# Side-chain replacements in a minibinder against an IrrE N-terminal-like domain-containing protein

The target was an IrrE N-terminal-like domain-containing protein from Bacillota.

Target sequence: MNCNKAAPMSRKQIRRLIRYIKKQAGLENELYFPIIPFVENVLPLMFEDYQFEVVPIEEMGKKHGETFPNSNTIKIREDIYLRAVKGEGRDRMTIAHEVGHFFLHEKDSISLCRLAPGEKLKPFEDPEWQANAFGGELLASSYLIRNLSKNEVMNKCGVTFEAASIQVDHCMDEIF

Starting binder: MPGGLTPEEAVEYLEKEVERLKPHPVGGVSKRLFKLLKRTDPKKNPKRFKFYAEFLFEFVDIFLN

Modelled complex:
Amino acid sequence: MNCNKAAPMSRKQIRRLIRYIKKQAGLENELYFPIIPFVENVLPLMFEDYQFEVVPIEEMGKKHGETFPNSNTIKIREDIYLRAVKGEGRDRMTIAHEVGHFFLHEKDSISLCRLAPGEKLKPFEDPEWQANAFGGELLASSYLIRNLSKNEVMNKCGVTFEAASIQVDHCMDEIF
Amino acid sequence: MPGGLTPEEAVEYLEKEVERLKPHPVGGVSKRLFKLLKRTDPKKNPKRFKFYAEFLFEFVDIFLN
């Protein structure tokens, strides 16, 4: 089975990267991360060649979001965008996931690999795991949630319960 | 400037480090940030120059050190 393999990346590296990005954006201490202003206003200031596009459903079909490294473009399907504007955690995560691909998964950093039947990539080499971990840390940063329950993270950070659970379970990992 | 480098010294240092970042996840975005750094006049836009340089120094620290 063909798959995409990324260079290894730990949760610790993701946490450091996210905190730095947030510090540079002036959003380091925002418990509810403003994902829409971030992708529409902040990222274009950081990366002058960056574009964010909201795309009609009929044009994107079943894809909720897509990142195009060669043109520095993130595309989000319009229904996902509108629900994220309204605060829906799943849709906010979809956008944060694509930001992860923008930072971590340019074509040159991804290699094609072949897996034997039943074989799986290790999480730290899986681009989709990396993008999910990035998105979770972006929306529900480990250094902000240490004293919060899973329900508090879900509600205060505007993420799904599943994403909140992952972040709470791992926020103290790796000694930090 | 980080490490006491002049803008020219920072560009020279970071050019080498961006090559080392190439196989890492942030390799592509590092290359783009370096292009932006080189296009930025440190006398006319010192804050923007510093912003790109410091971003790259942090990537070096996270992924190469």

All structures and binding effects described here came from computational prediction, and none was measured at the bench.

## p.Glu54Asp

The first mutant shortened Glu54 in binder helix 3, a residue that made a backbone hydrogen bond to target Tyr20. The predicted effect was to improve binding over the starting design, so this mutant became the parent, the design used for subsequent replacements and comparisons. Asp54 kept both the charge and the hydrogen bond, so the contacts did not explain the gain.

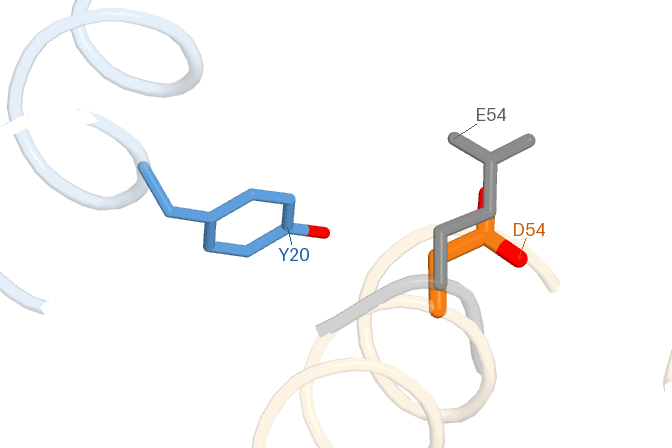
The p.Glu54Asp replacement beside target Tyr20, with the old side chain in gray, the new one in orange and the target residue in blue. Here and below, any dashes link polar atoms that lie close in one sampled model; a bond that most other predictions lack is treated as absent in the text.

## p.Glu58Ala

One turn along helix 3, binder Glu58 rested against target Tyr20. With alanine there, predicted affinity stayed at about the parent's level, and the parent was kept. Ala58 still reached Tyr20, and binder Leu36 picked up a contact with target Phe47. The carboxylate seemed dispensable.

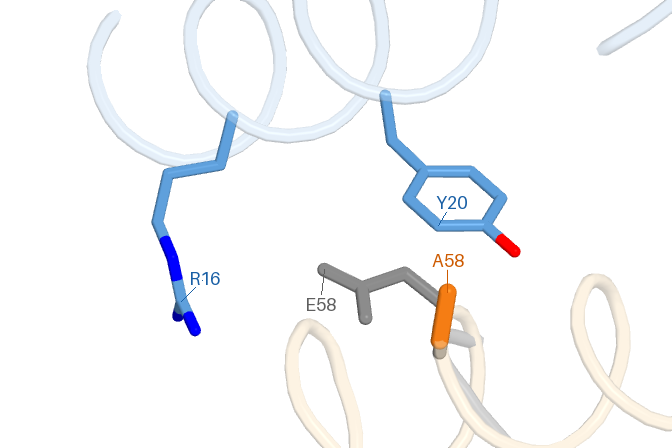
Binder p.Glu58Ala with target Arg16 and Tyr20.

## p.Phe51Glu

This mutant put glutamate in place of Phe51, whose ring on binder helix 3 lay against target Gln24 and Met46. Its affinity was estimated to be far lower than the parent's, and it was dropped. The complex could not be modelled reliably, leaving the new contacts unknown. Trading an aromatic ring for a charge beside methionine probably removed hydrophobic packing and added a desolvation cost.

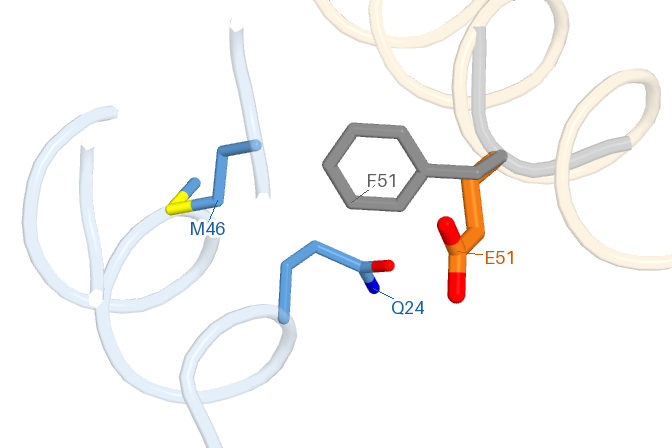
Binder p.Phe51Glu with target Gln24 and Met46.

## p.Val29Phe

Val29, in binder helix 2, contacted only target Phe103 in the parent. With phenylalanine there, the binder's predicted hold tightened greatly, and this mutant became the parent.

Phe29 reached target Phe47, Phe102 and Phe103. The large ring likely filled space in this aromatic cluster that valine could not span. Elsewhere, binder Phe51 and Phe55 both gained contact with target Phe47, and binder Arg39 formed a salt bridge with target Asp49, although Phe55 lost its packing against target Gln24 and Met46.

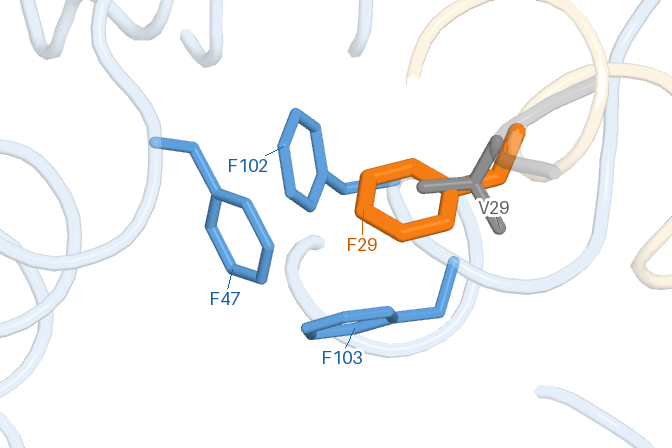
Binder p.Val29Phe with target Phe47, Phe102 and Phe103.

## p.Val26Phe

The same exchange was made at Val26 in binder helix 2, which only grazed target Leu17, Phe103 and Leu104. Against the parent, the prediction came out far worse, and the mutant was discarded. No dependable binding arrangement emerged. Perhaps the space was too tight for a ring, since light contact does not necessarily mean room to grow.

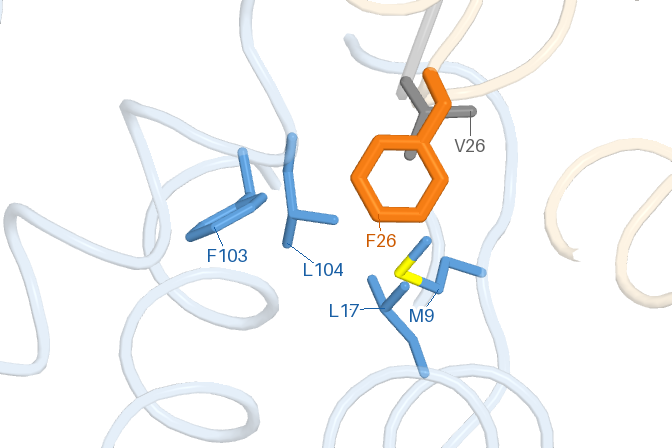
Binder p.Val26Phe with target Met9, Leu17, Phe103 and Leu104.

## p.Glu58Thr

Binder Glu58, still lying against target Tyr20, was changed to threonine. The modelled interaction was essentially unaffected, so the parent stayed. Thr58 preserved the Tyr20 contact, suggesting that a short, neutral side chain sufficed. The salt bridge from binder Arg39 to target Asp49 disappeared at no evident cost.

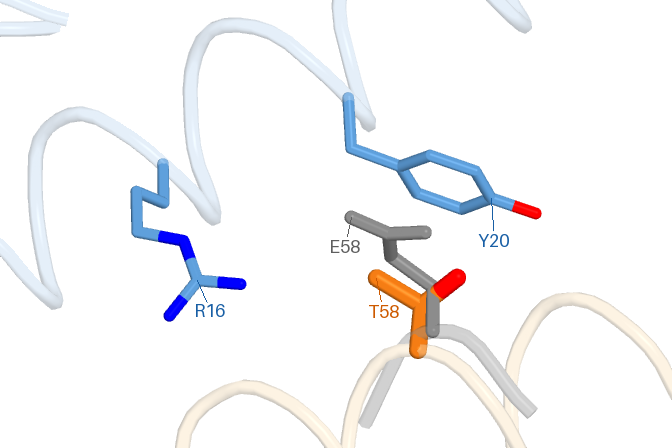
Binder p.Glu58Thr with target Arg16 and Tyr20.

## p.Arg48Asn

Arg48, in binder helix 3, hydrogen-bonded to the backbone of target Leu45 and leaned on target Glu48. Replacing it with asparagine did essentially nothing to predicted binding, and the replacement was not kept. Asn48 had no persistent contact with the target. Arginine's interactions may have been worth little, as often happens when water competes for polar groups.

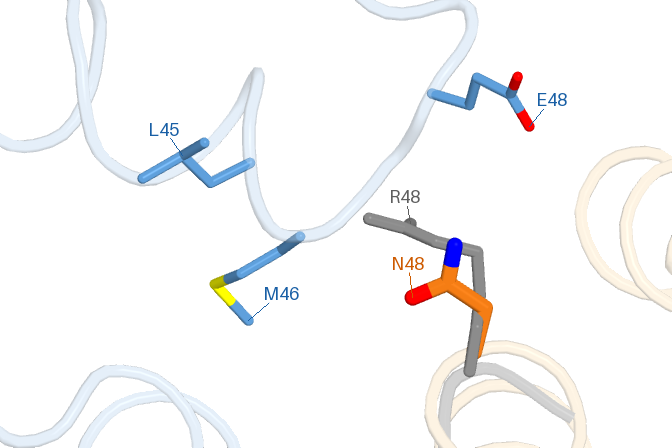
Binder p.Arg48Asn with target Leu45, Met46 and Glu48.

## p.Glu58Ala alongside Phe29

Alanine again replaced binder Glu58 next to target Tyr20, this time in the parent carrying Phe29. Computed affinity was retained, and the parent was left as it was.

Ala58 stayed against Tyr20, and binder Pro25 gained a backbone hydrogen bond to target Ser109. Binder Arg32 lost its contact with target Pro69 and its hydrogen bond to the backbone of target Phe102, while binder Arg39 lost its salt bridge to target Asp49. These shifts were presumably minor or offset one another.

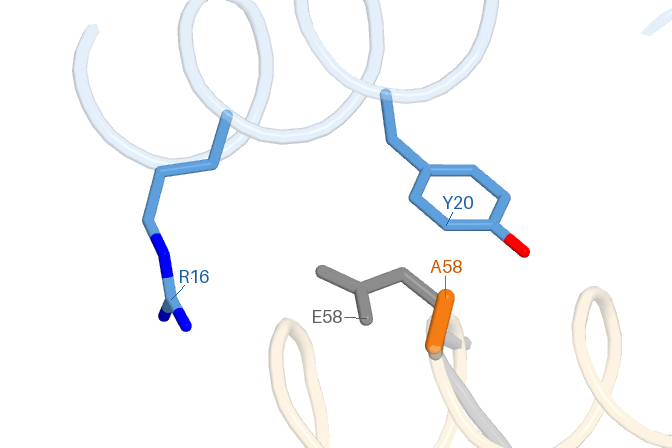
Binder p.Glu58Ala shown with target Arg16 and Tyr20.

## p.Phe51Tyr

This replacement added a hydroxyl to binder Phe51, which now touched target Gln24, Met46 and Phe47. The mutant's affinity was estimated to be lower than the parent's, and phenylalanine stayed.

Tyr51 kept Gln24 and Met46 but lost Phe47. Binder Phe55 regained contact with target Gln24 and Met46, and binder Glu58 formed a salt bridge with target Arg16, apparently without making up the loss. Together with the glutamate result, this suggested a site that disfavoured polar groups, even on an aromatic ring.

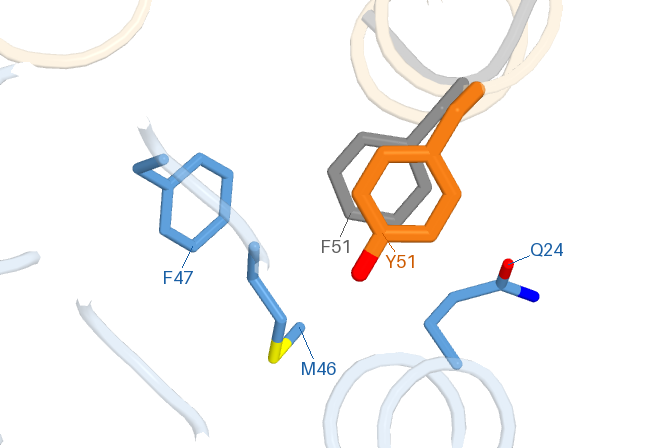
Binder p.Phe51Tyr with target Gln24, Met46 and Phe47.

## p.Phe29Pro

Proline replaced binder Phe29, the ring nestled among target Phe47, Phe102 and Phe103. The predicted hold loosened sharply relative to the parent, and the mutant was rejected.

Pro29 reached only Phe103. Binder Arg32, Arg39 and Phe51 also lost their respective contacts with target Pro69, Asp49 and Phe47. Like valine, proline was probably too small for the aromatic cluster, and its lack of a backbone NH may also have disturbed helix 2.

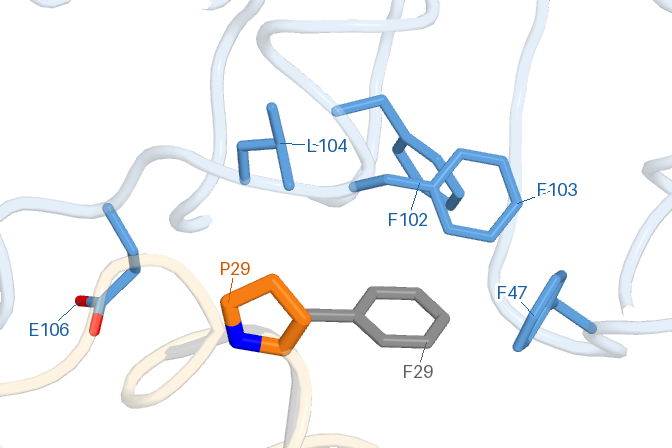
Binder p.Phe29Pro with target Phe47, Phe102, Phe103, Leu104 and Glu106.

## p.Asp61Glu

Asp61, in binder helix 3, formed a salt bridge with target Arg16 and was lengthened to glutamate. Mutant and parent came out about equivalent in the prediction, so aspartate remained. Glu61 only brushed Arg16, implying that the salt bridge contributed little.

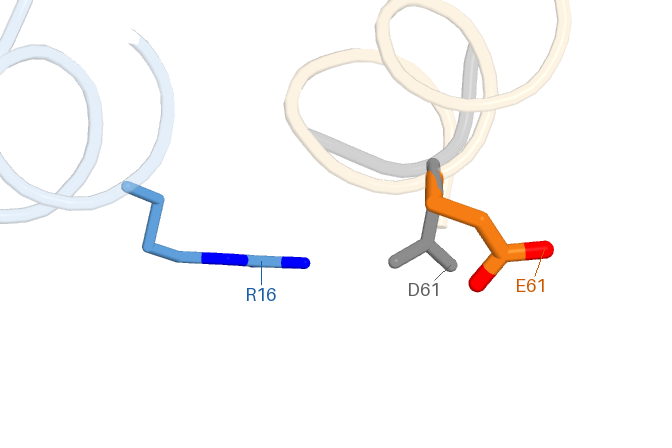
Binder p.Asp61Glu with target Arg16.

## p.Gly28Glu

Glutamate replaced Gly28 in binder helix 2, which made only glancing contact with target Glu106. The modelled interaction was neither favoured nor disfavoured, and the parent stood. Glu28 merely skimmed target Asn70, consistent with a position at the rim of the interface.

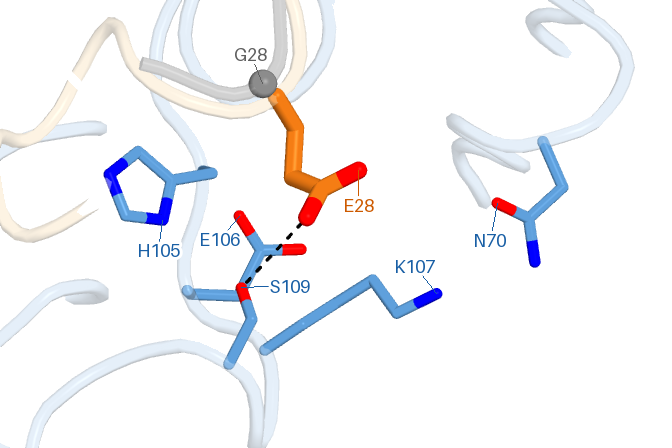
Binder p.Gly28Glu with target Asn70, His105, Glu106, Lys107 and Ser109.

## p.Glu58Arg

This mutant reversed the charge of binder Glu58, the neighbour of target Tyr20. The reversal made almost no difference to predicted binding and was not carried forward. Arg58 still lay against Tyr20, despite bringing a positive charge near target Arg16. With glutamate, alanine, threonine and arginine all comparable, neither size nor charge seemed to matter much here.

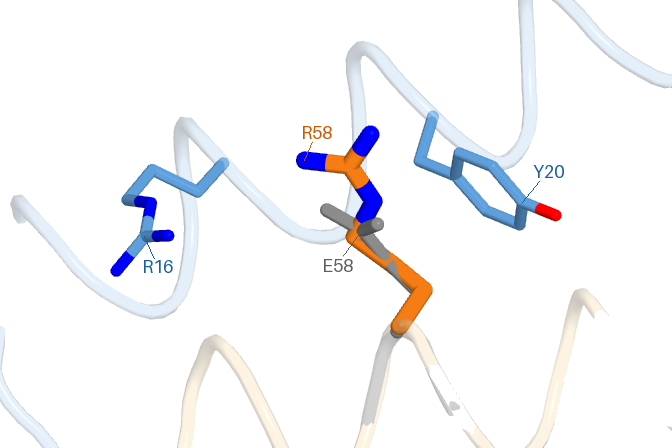
Binder p.Glu58Arg with target Arg16 and Tyr20.

## p.Phe59Leu

Phe59, in binder helix 3, sat against target Leu17 and was changed to leucine. Predicted affinity improved over the parent, and this mutant took its place. Leu59 made only faint contact with Leu17, so the contacts did not account for the gain. A smaller hydrophobic side chain might have let the neighbouring residues settle more comfortably.

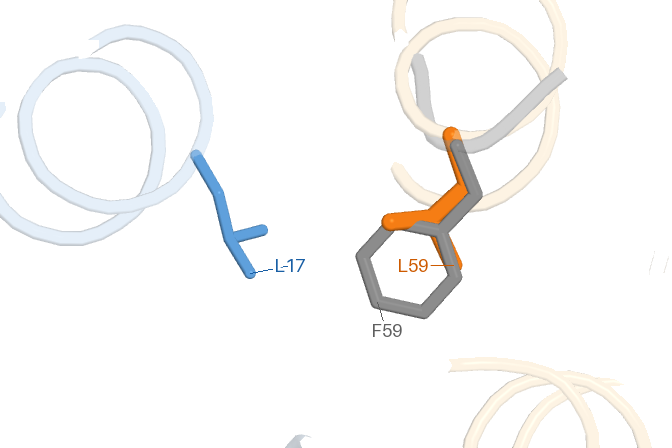
Binder p.Phe59Leu with target Leu17.

## p.Asp61Glu alongside Leu59

In the new parent, binder Asp61 still paired with target Arg16, and glutamate was tried again. Affinity was estimated to be close to the parent's, so the replacement was set aside. The salt bridge once more gave way to a marginal contact, supporting the view that it was optional.

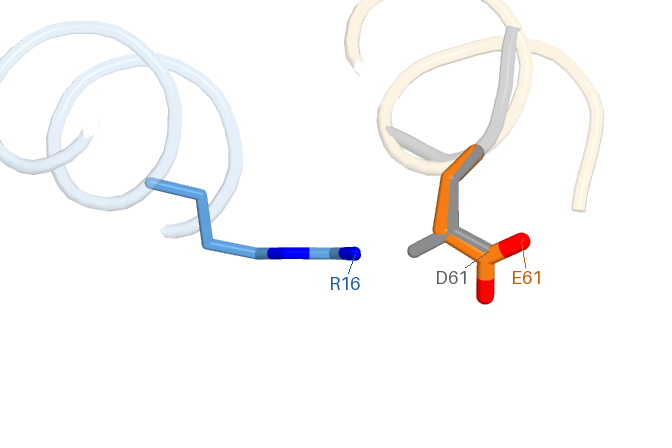
Binder p.Asp61Glu shown with target Arg16.

## p.Gly28Asn

Asparagine replaced binder Gly28, which lay just within reach of target Glu106. The predicted hold was essentially unchanged, and glycine stayed. Asn28 lightly touched target Pro69 and Asp108, while binder Asp54 and Phe55 lost their backbone hydrogen bonds to target Tyr20. Like glutamate, asparagine apparently found no useful partner here.

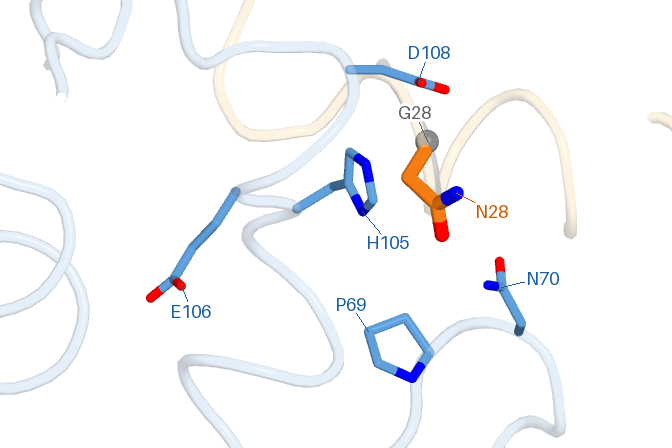
Binder p.Gly28Asn with target Pro69, Asn70, His105, Glu106 and Asp108.

## The final design: p.Val29Phe, p.Glu54Asp and p.Phe59Leu

The best design carried these three replacements. It had a confidently modelled interface and was predicted to bind far better than the starting binder.

Final sequence: MPGGLTPEEAVEYLEKEVERLKPHPVGGFSKRLFKLLKRTDPKKNPKRFKFYADFLFELVDIFLN

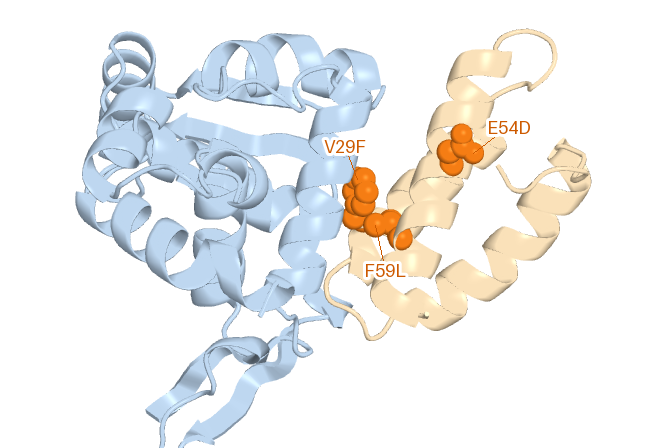
The whole final complex, with the target in pale blue, the binder in pale orange and the side chains that differ from the start as orange spheres.

## What the predictions favoured

The predictions favoured a hydrophobic interface built around target Phe47, which was contacted by binder Phe29, Leu33, Leu36, Phe51 and Phe55. Binder Pro25, Ile62 and Phe63 extended the packing toward target Met9, Gln13 and Leu17, and binder Arg32 added polar links to target Asn72 and Glu106. Among these binder positions only 29 and 51 were varied, and both did best with phenylalanine.

Elsewhere on the binder, leucine was preferred to phenylalanine at 59, and aspartate to glutamate at 54. Positions 28, 48, 58 and 61 tolerated every replacement tried. The things to avoid, by these predictions, were a bulky ring at 26, valine or proline at 29, and a negative charge or added hydroxyl at 51.